# Fitting a nanobody to an ArnR1-like winged helix-turn-helix domain

How does a binder grip a surface where lysines mingle with tyrosines and small polar side chains? Charged and polar groups give up water when covered and need partners in return, while aromatic rings offer faces for close packing. This is the problem posed by our target, an ArnR1-like winged helix-turn-helix domain-containing protein from Candidatus Bathyarchaeota, of which the sequence may be one domain.

Target: MTSNSIGMAKFNSHELQFALLKHEKNQIKGQRRGRLDIIAEILLFCEQQKTKTSIMYNTNLNYGQLKVHMDSLISQGLLVKKQNKYLTTDKGYRFLELFAQLNDLLDKY

Starting nanobody: QVQLQESGGGLVQAGGSLRLSCAVSGITVSINDMYWYRQAPGKQRELVAIIDLDGLIFYADSAKGRFTISRDNTKNTVYLQMDNLKPEDTAVYYCNADTGVGEYWGQGTQVTVSS

Co-folded model of the target and the binder:
Amino acid sequence: MTSNSIGMAKFNSHELQFALLKHEKNQIKGQRRGRLDIIAEILLFCEQQKTKTSIMYNTNLNYGQLKVHMDSLISQGLLVKKQNKYLTTDKGYRFLELFAQLNDLLDKY
Amino acid sequence: QVQLQESGGGLVQAGGSLRLSCAVSGITVSINDMYWYRQAPGKQRELVAIIDLDGLIFYADSAKGRFTISRDNTKNTVYLQMDNLKPEDTAVYYCNADTGVGEYWGQGTQVTVSS
Repeated sequence: MTSNSIGMAKFNSHELQFALLKHEKNQIKGQRRGRLDIIAEILLFCEQQKTKTSIMYNTNLNYGQLKVHMDSLISQGLLVKKQNKYLTTDKGYRFLELFAQLNDLLDKY
Repeated sequence: QVQLQESGGGLVQAGGSLRLSCAVSGITVSINDMYWYRQAPGKQRELVAIIDLDGLIFYADSAKGRFTISRDNTKNTVYLQMDNLKPEDTAVYYCNADTGVGEYWGQGTQVTVSS
């Protein structure tokens, strides 16, 4: 039972990256994005600080759509704004992990 | 004290060009997000163009290929070059700055495009 702790961080990192790659494949195939998919795209892109304009390009959202999502994510503590750049919080990473696990259970990939 | 002052609007015939200027004081344009918006009578204010603090530029679909946003850091001024103007471009054009801690608006400059 103690050997599980050695692999947990590595397992979570691989699972997260694999689920996020599956998510990107679905976007490439032109599947319609749900609200949670858009949130995941923003949070993944903002692993390093990003400007609002770069997020808009990466997510292919119009400005109005982006503003609604960004305001919500900041209010919920998933994203933080510092000096006009945006960064995913620890809570945001927890969302990404749960999102990946949910999609895996639903066999969406 | 932050002030944004637009200039360069006016009456122009369709197909013509105008260059709008936004003179900025109290903040530095090169380290802030700068925007152009417009509002036609009876319509909602809509985004036209962005130049962000990293210099990345975005245009609304209505502006792509015809409008060019730029800045001159030595004059602390943002520009909007508008080419091939159409009557549908008639609006009050606003300069806007987002500093991360505040949002500031100019008073606007009228652009009127006659057919």

All structures and binding effects here are computed and would need experiments to confirm them. Numbering runs sequentially along each chain, without an antibody scheme. Each design mutates the nanobody and is compared with the parent, the best design so far.

## 1. N32K

N32, in CDR1, only grazes the target's loop residue N84. If we make N32K, do we lose predicted affinity?

Result: Yes, it falls sharply, and the variant has no reliable placement on the target. A long, positive side chain may be unwelcome near this lysine-rich surface.

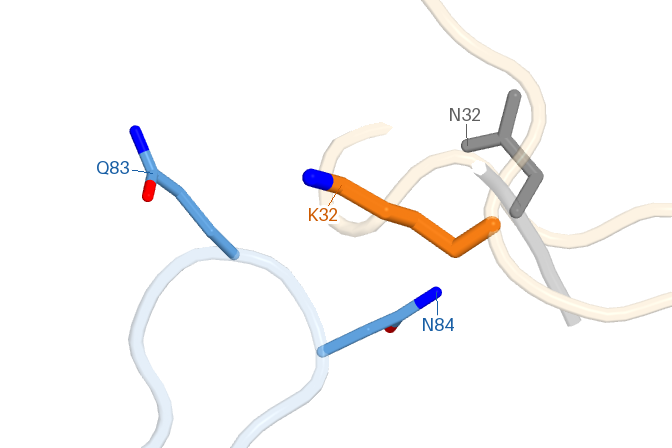
N32K laid onto the parent's pose near target Q83 and N84, with the old side chain gray, the new one orange and target residues blue. Dashes in these pictures mark polar contacts in a single prediction; the description keeps to bonds found in a majority of the models.

## 2. Y35F

Y35, in CDR1, rests against the target's helical Y63. Is Y35F predicted to bind more tightly or more loosely?

Result: Neither; it binds about as well in the model, and the parent stays. F35 still meets Y63, so the hydroxyl seems dispensable, although binder D98 loses its salt bridge to target K52.

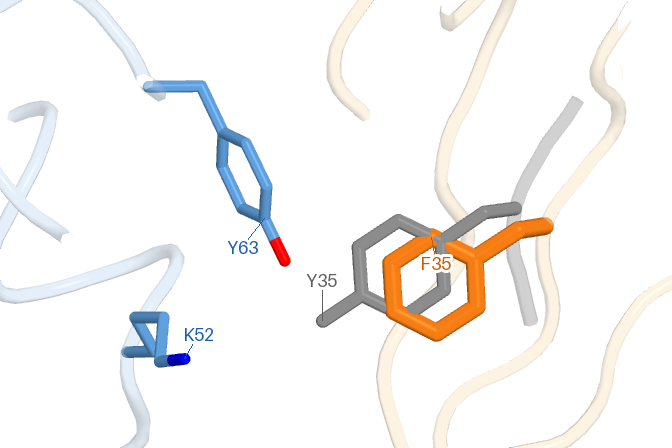
Y35F with target K52 and Y63.

## 3. Y35R

Would Y35R, replacing that same ring beside target Y63, help or hurt predicted binding?

Result: Neither, really, so it is not adopted. R35 lies against Y63 and hydrogen-bonds to it, but brings positive charge near target K52, and these effects may cancel. Binder D33 also loses contact with target N84.

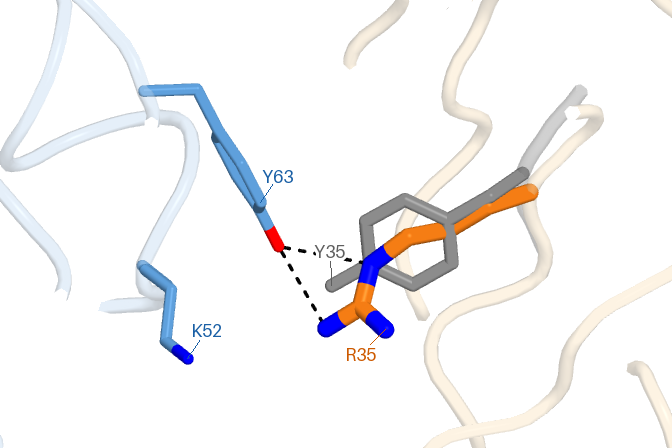
Y35R with target K52 and Y63.

## 4. D54S

D54, in CDR2, touches target T51 and forms a salt bridge with target K85. Keep D54S, cut it, or stay indifferent?

Result: Cut; predicted binding worsens. S54 merely brushes T51, and the missing charge pair is the likely cost.

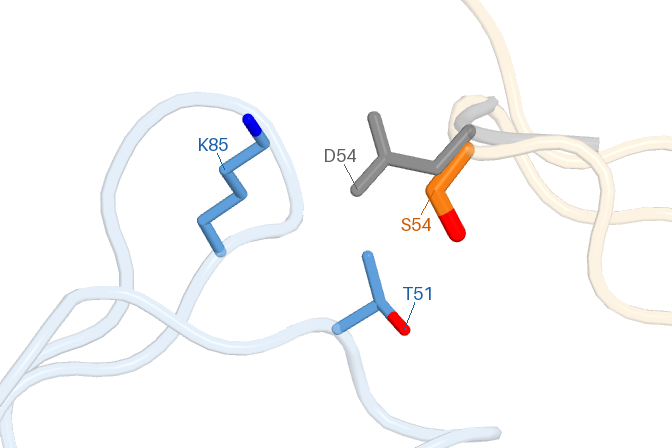
D54S with target T51 and K85.

## 5. D33V

D33, in CDR1, sits against target N84. Does D33V strengthen, weaken or preserve binding?

Result: It weakens it greatly, by this estimate, leaving no dependable model of the complex. That modest contact hardly explains so large a loss.

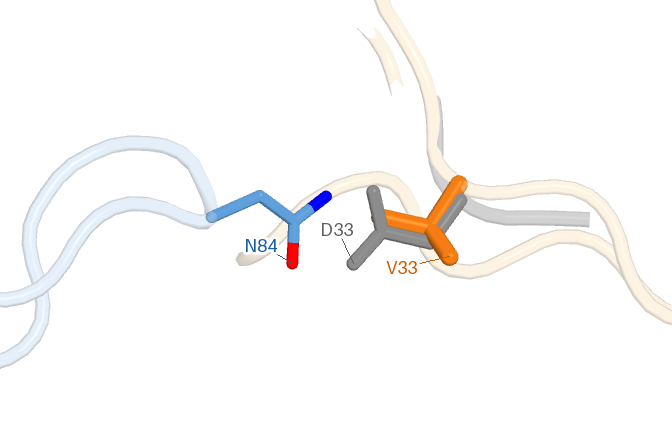
D33V with target N84.

## 6. G100L

G100, in CDR3, hydrogen-bonds through the backbone to target N84. What does G100L do to predicted affinity?

Result: It raises it, and this design becomes the parent. L100 keeps the backbone bond and leans on target K81, probably covering the hydrocarbon stem of this strand lysine. Contacts around target N84 also shift: binder N32 and the I31 backbone gain hydrogen bonds to it, D33 and L53 loosen from it, and D98 loses its backbone bond.

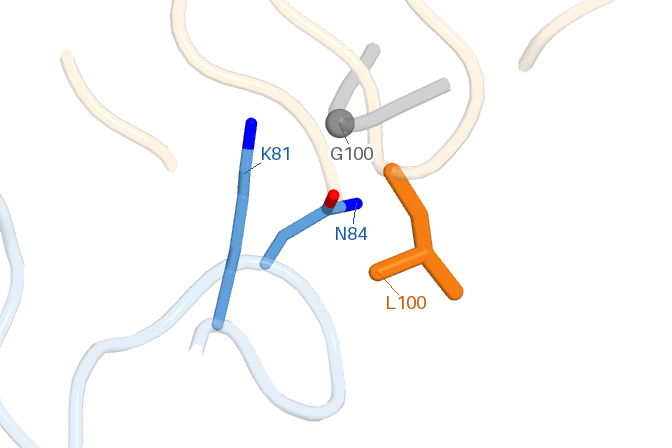
G100L with target K81 and N84.

## 7. T28A

T28, in CDR1, makes no lasting contact with the target. If we make T28A, do we lose affinity?

Result: No, predicted affinity holds, and the parent stays. A28 also sits clear of the target, which probably explains the indifference.

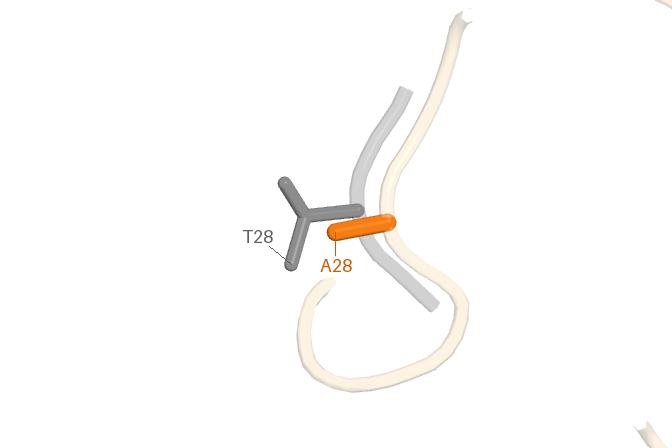
T28A, with no target residue close enough to draw.

## 8. D52Q

D52, in CDR2, nestles against target T51 and T53 and hydrogen-bonds to T51. Should we expect D52Q to bind more tightly or more loosely?

Result: Far more loosely, the prediction says, with no trustworthy binding position. Glutamine is both neutral and longer, and either change could upset this close polar fit.

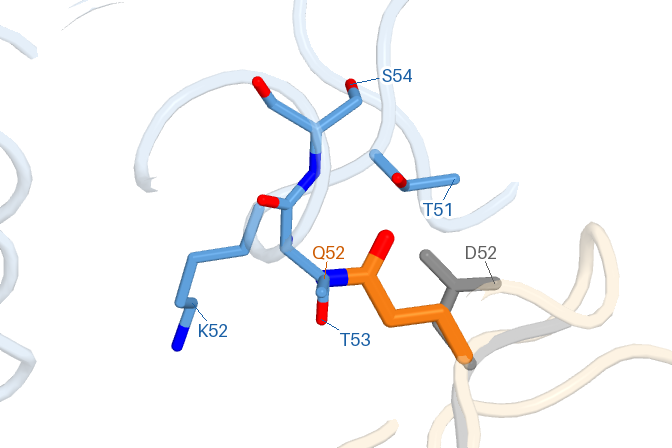
D52Q laid onto the parent's pose, with target T51, K52, T53 and S54.

## 9. D54Y

D54 still touches target T51 and pairs with target K85. Would D54Y help or hurt?

Result: It hurts predicted binding badly, and the complex cannot be modelled with confidence. Like serine, tyrosine removes the charge, and its bulk may add crowding.

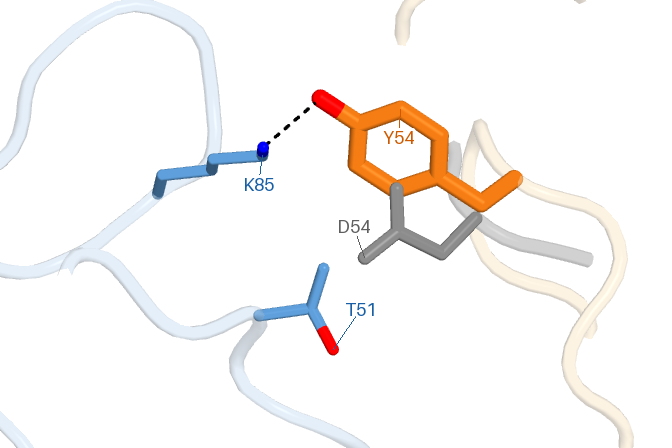
D54Y with target T51 and K85.

## 10. Y35L

Y35L puts an aliphatic side chain where the binder's tyrosine meets target Y63. Keep, cut, or indifferent?

Result: Keep; predicted binding improves, and Y35L joins G100L in the parent. L35 maintains contact with Y63, binder D98 regains its backbone bond to target N84, and binder E103 gains a salt bridge to target K67. Leucine is more compact than tyrosine, phenylalanine or arginine, and may let CDR3 settle closer.

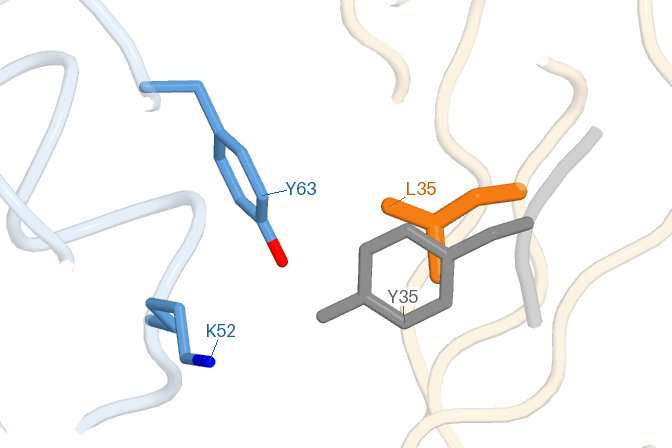
Y35L with target K52 and Y63.

## 11. D33N

In this parent, D33 only skims target K52 and N84. Does the similarly shaped amide of D33N strengthen, weaken or preserve binding?

Result: It weakens it greatly, by this estimate. The nanobody docks differently, with N33 against target Y63. Since valine also fares poorly, the negative charge may help orient the binder despite its light contacts.

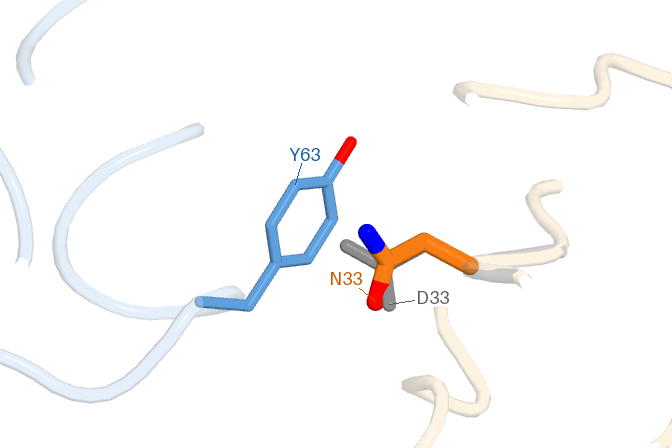
D33N with target Y63, the parent binder laid onto the new pose.

## 12. D98E

D98, in CDR3, forms salt bridges with target K52 and K81 and a backbone hydrogen bond with N84. What does D98E do to predicted affinity?

Result: It raises it, and D98E is carried forward. E98 keeps the K52 and N84 links, trades K81 for K67, and both touches and hydrogen-bonds to target Y63. The extra methylene probably brings these helical partners within reach. Binder D52 also gains a hydrogen bond to target T53.

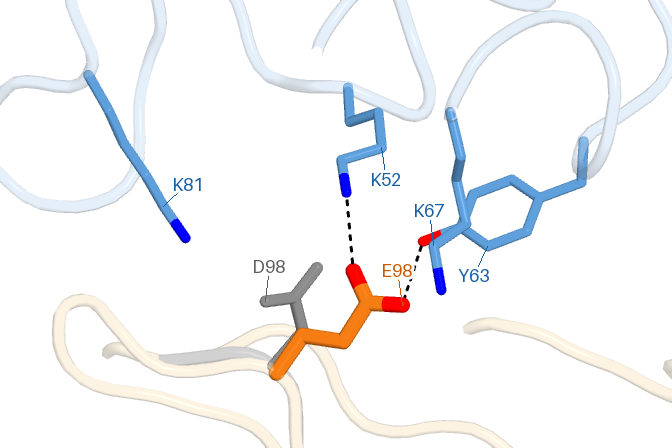
D98E with target K52, Y63, K67 and K81.

## 13. I31S

I31, in CDR1, now has only glancing contact with target N84. If we make I31S, do we lose affinity?

Result: No, predicted affinity is about the same, and the parent stays. S31 makes a backbone hydrogen bond to N84, while binder D52 loses its bond to target T53. The side chain at 31 seems to matter little.

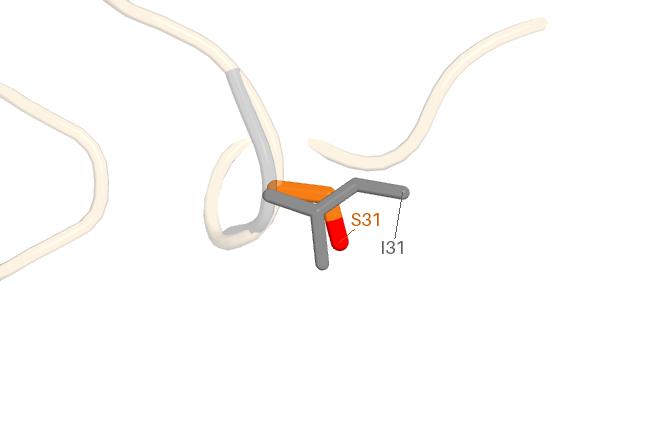
I31S, with no target residue close enough to draw.

## 14. D52N

The parent's D52 touches and hydrogen-bonds to target T51 and T53. Is D52N predicted to bind more tightly or more loosely?

Result: Much more loosely. N52 still touches both threonines but bonds only to T51, and binder D54 slips away from T51. Asparagine nearly matches aspartate in size, so the charged carboxylate, a stronger hydrogen-bond acceptor, is probably what both amides lack.

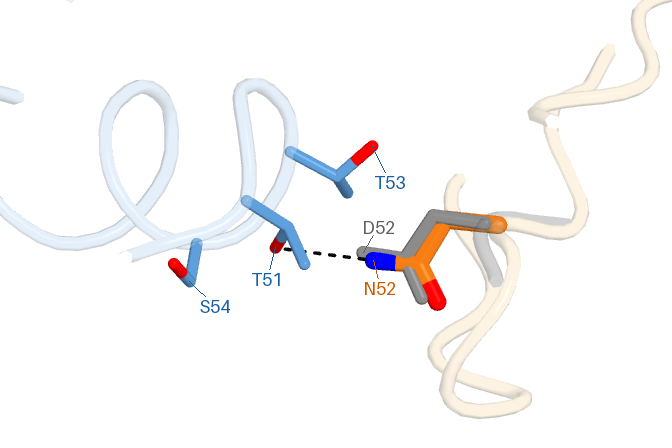
D52N with target T51, T53 and S54.

## 15. D54Q

Would D54Q, a longer polar replacement for the aspartate that meets target T51 and K85, help or hurt?

Result: It hurts predicted binding. Q54 reaches both residues but cannot form a salt bridge, and binder D52 loses its bond to target T53. As with serine and tyrosine, missing charge is the likely cause.

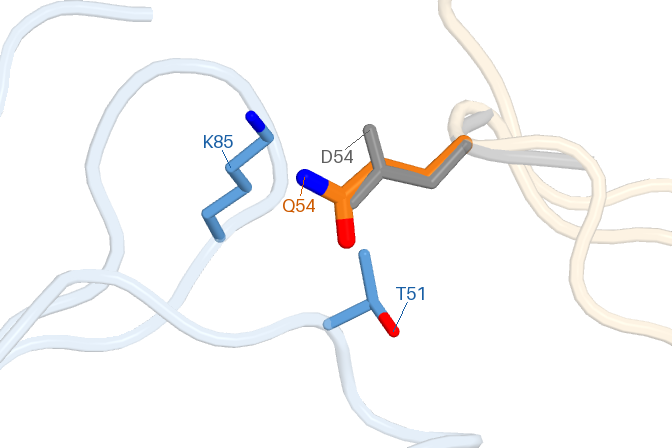
D54Q with target T51 and K85.

## 16. D33P

D33P puts a rigid ring where the binder's aspartate lightly touches target K52 and N84. Keep, cut, or indifferent?

Result: Cut; predicted binding worsens greatly. P33 lies against N84, but binder D52 loses its hydrogen bond to T51, and the salt bridges from D54 to K85 and E98 to K67 disappear. Losing this aspartate again seems to unsettle the wider interface, perhaps compounded by proline's backbone constraint.

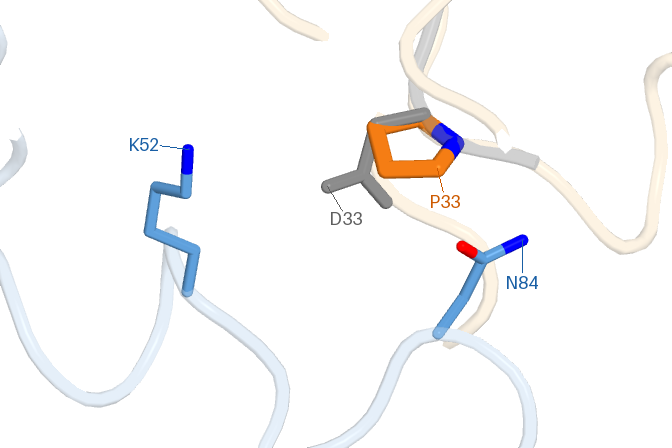
D33P with target K52 and N84.

## 17. F58S

F58, in CDR2, covers the target's helical M56 and Y57. Does F58S strengthen, weaken or preserve binding?

Result: It weakens it greatly, by this estimate. S58 touches Y57 but not M56. Binder D52 loses its bond to T53, and E98 and E103 lose their salt bridges to K67. The ring probably anchors the pose through hydrophobic packing.

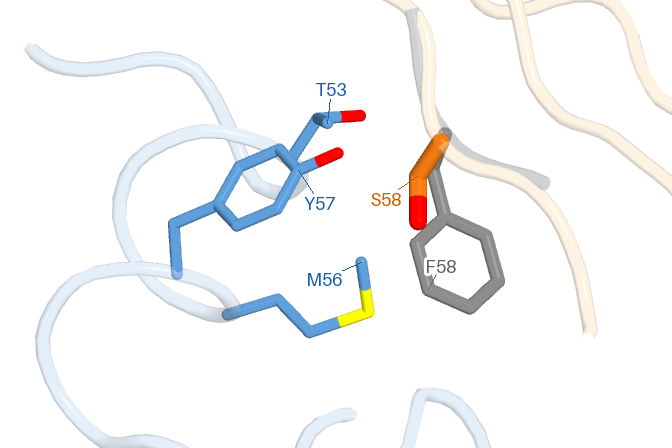
F58S with target T53, M56 and Y57.

## What this target wants

The best design, Y35L/D98E/G100L, is predicted to bind far better than the starting nanobody, with a confidently modelled interface.

Final nanobody: QVQLQESGGGLVQAGGSLRLSCAVSGITVSINDMLWYRQAPGKQRELVAIIDLDGLIFYADSAKGRFTISRDNTKNTVYLQMDNLKPEDTAVYYCNAETLVGEYWGQGTQVTVSS

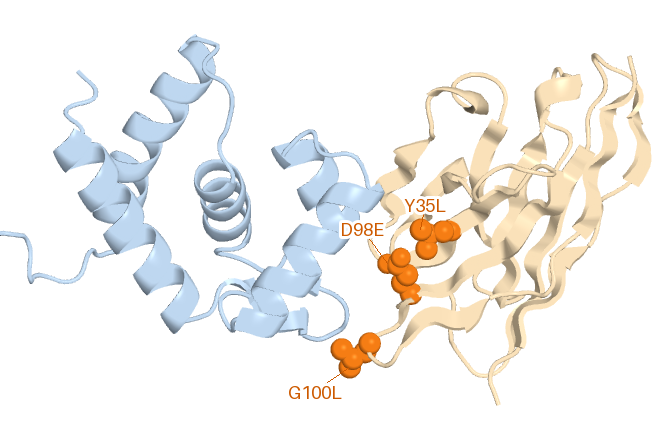
The final complex, with the target pale blue, the binder pale orange and the side chains that differ from the start as orange spheres.

The predictions favor well-placed acids on the binder: D52 at target T51 and T53, D54 at K85, and glutamate at 98, reaching K52, Y63 and K67. They also favor keeping D33, although its contacts do not reveal why. Binder E103 pairs with K67 too, but is untested.

They favor hydrophobic side chains alongside those charges: F58 over target M56 and Y57, a compact leucine at 35 against Y63, and leucine at 100 against K81. Binder L47, I50, L53 and L56 add packing, also untested.

Binder positions 28 and 31 tolerate the smaller residues tried. The predictions argue against lysine at 32, serine at 58, and neutral replacements for the aspartates at 33, 52 and 54, even amides of similar shape.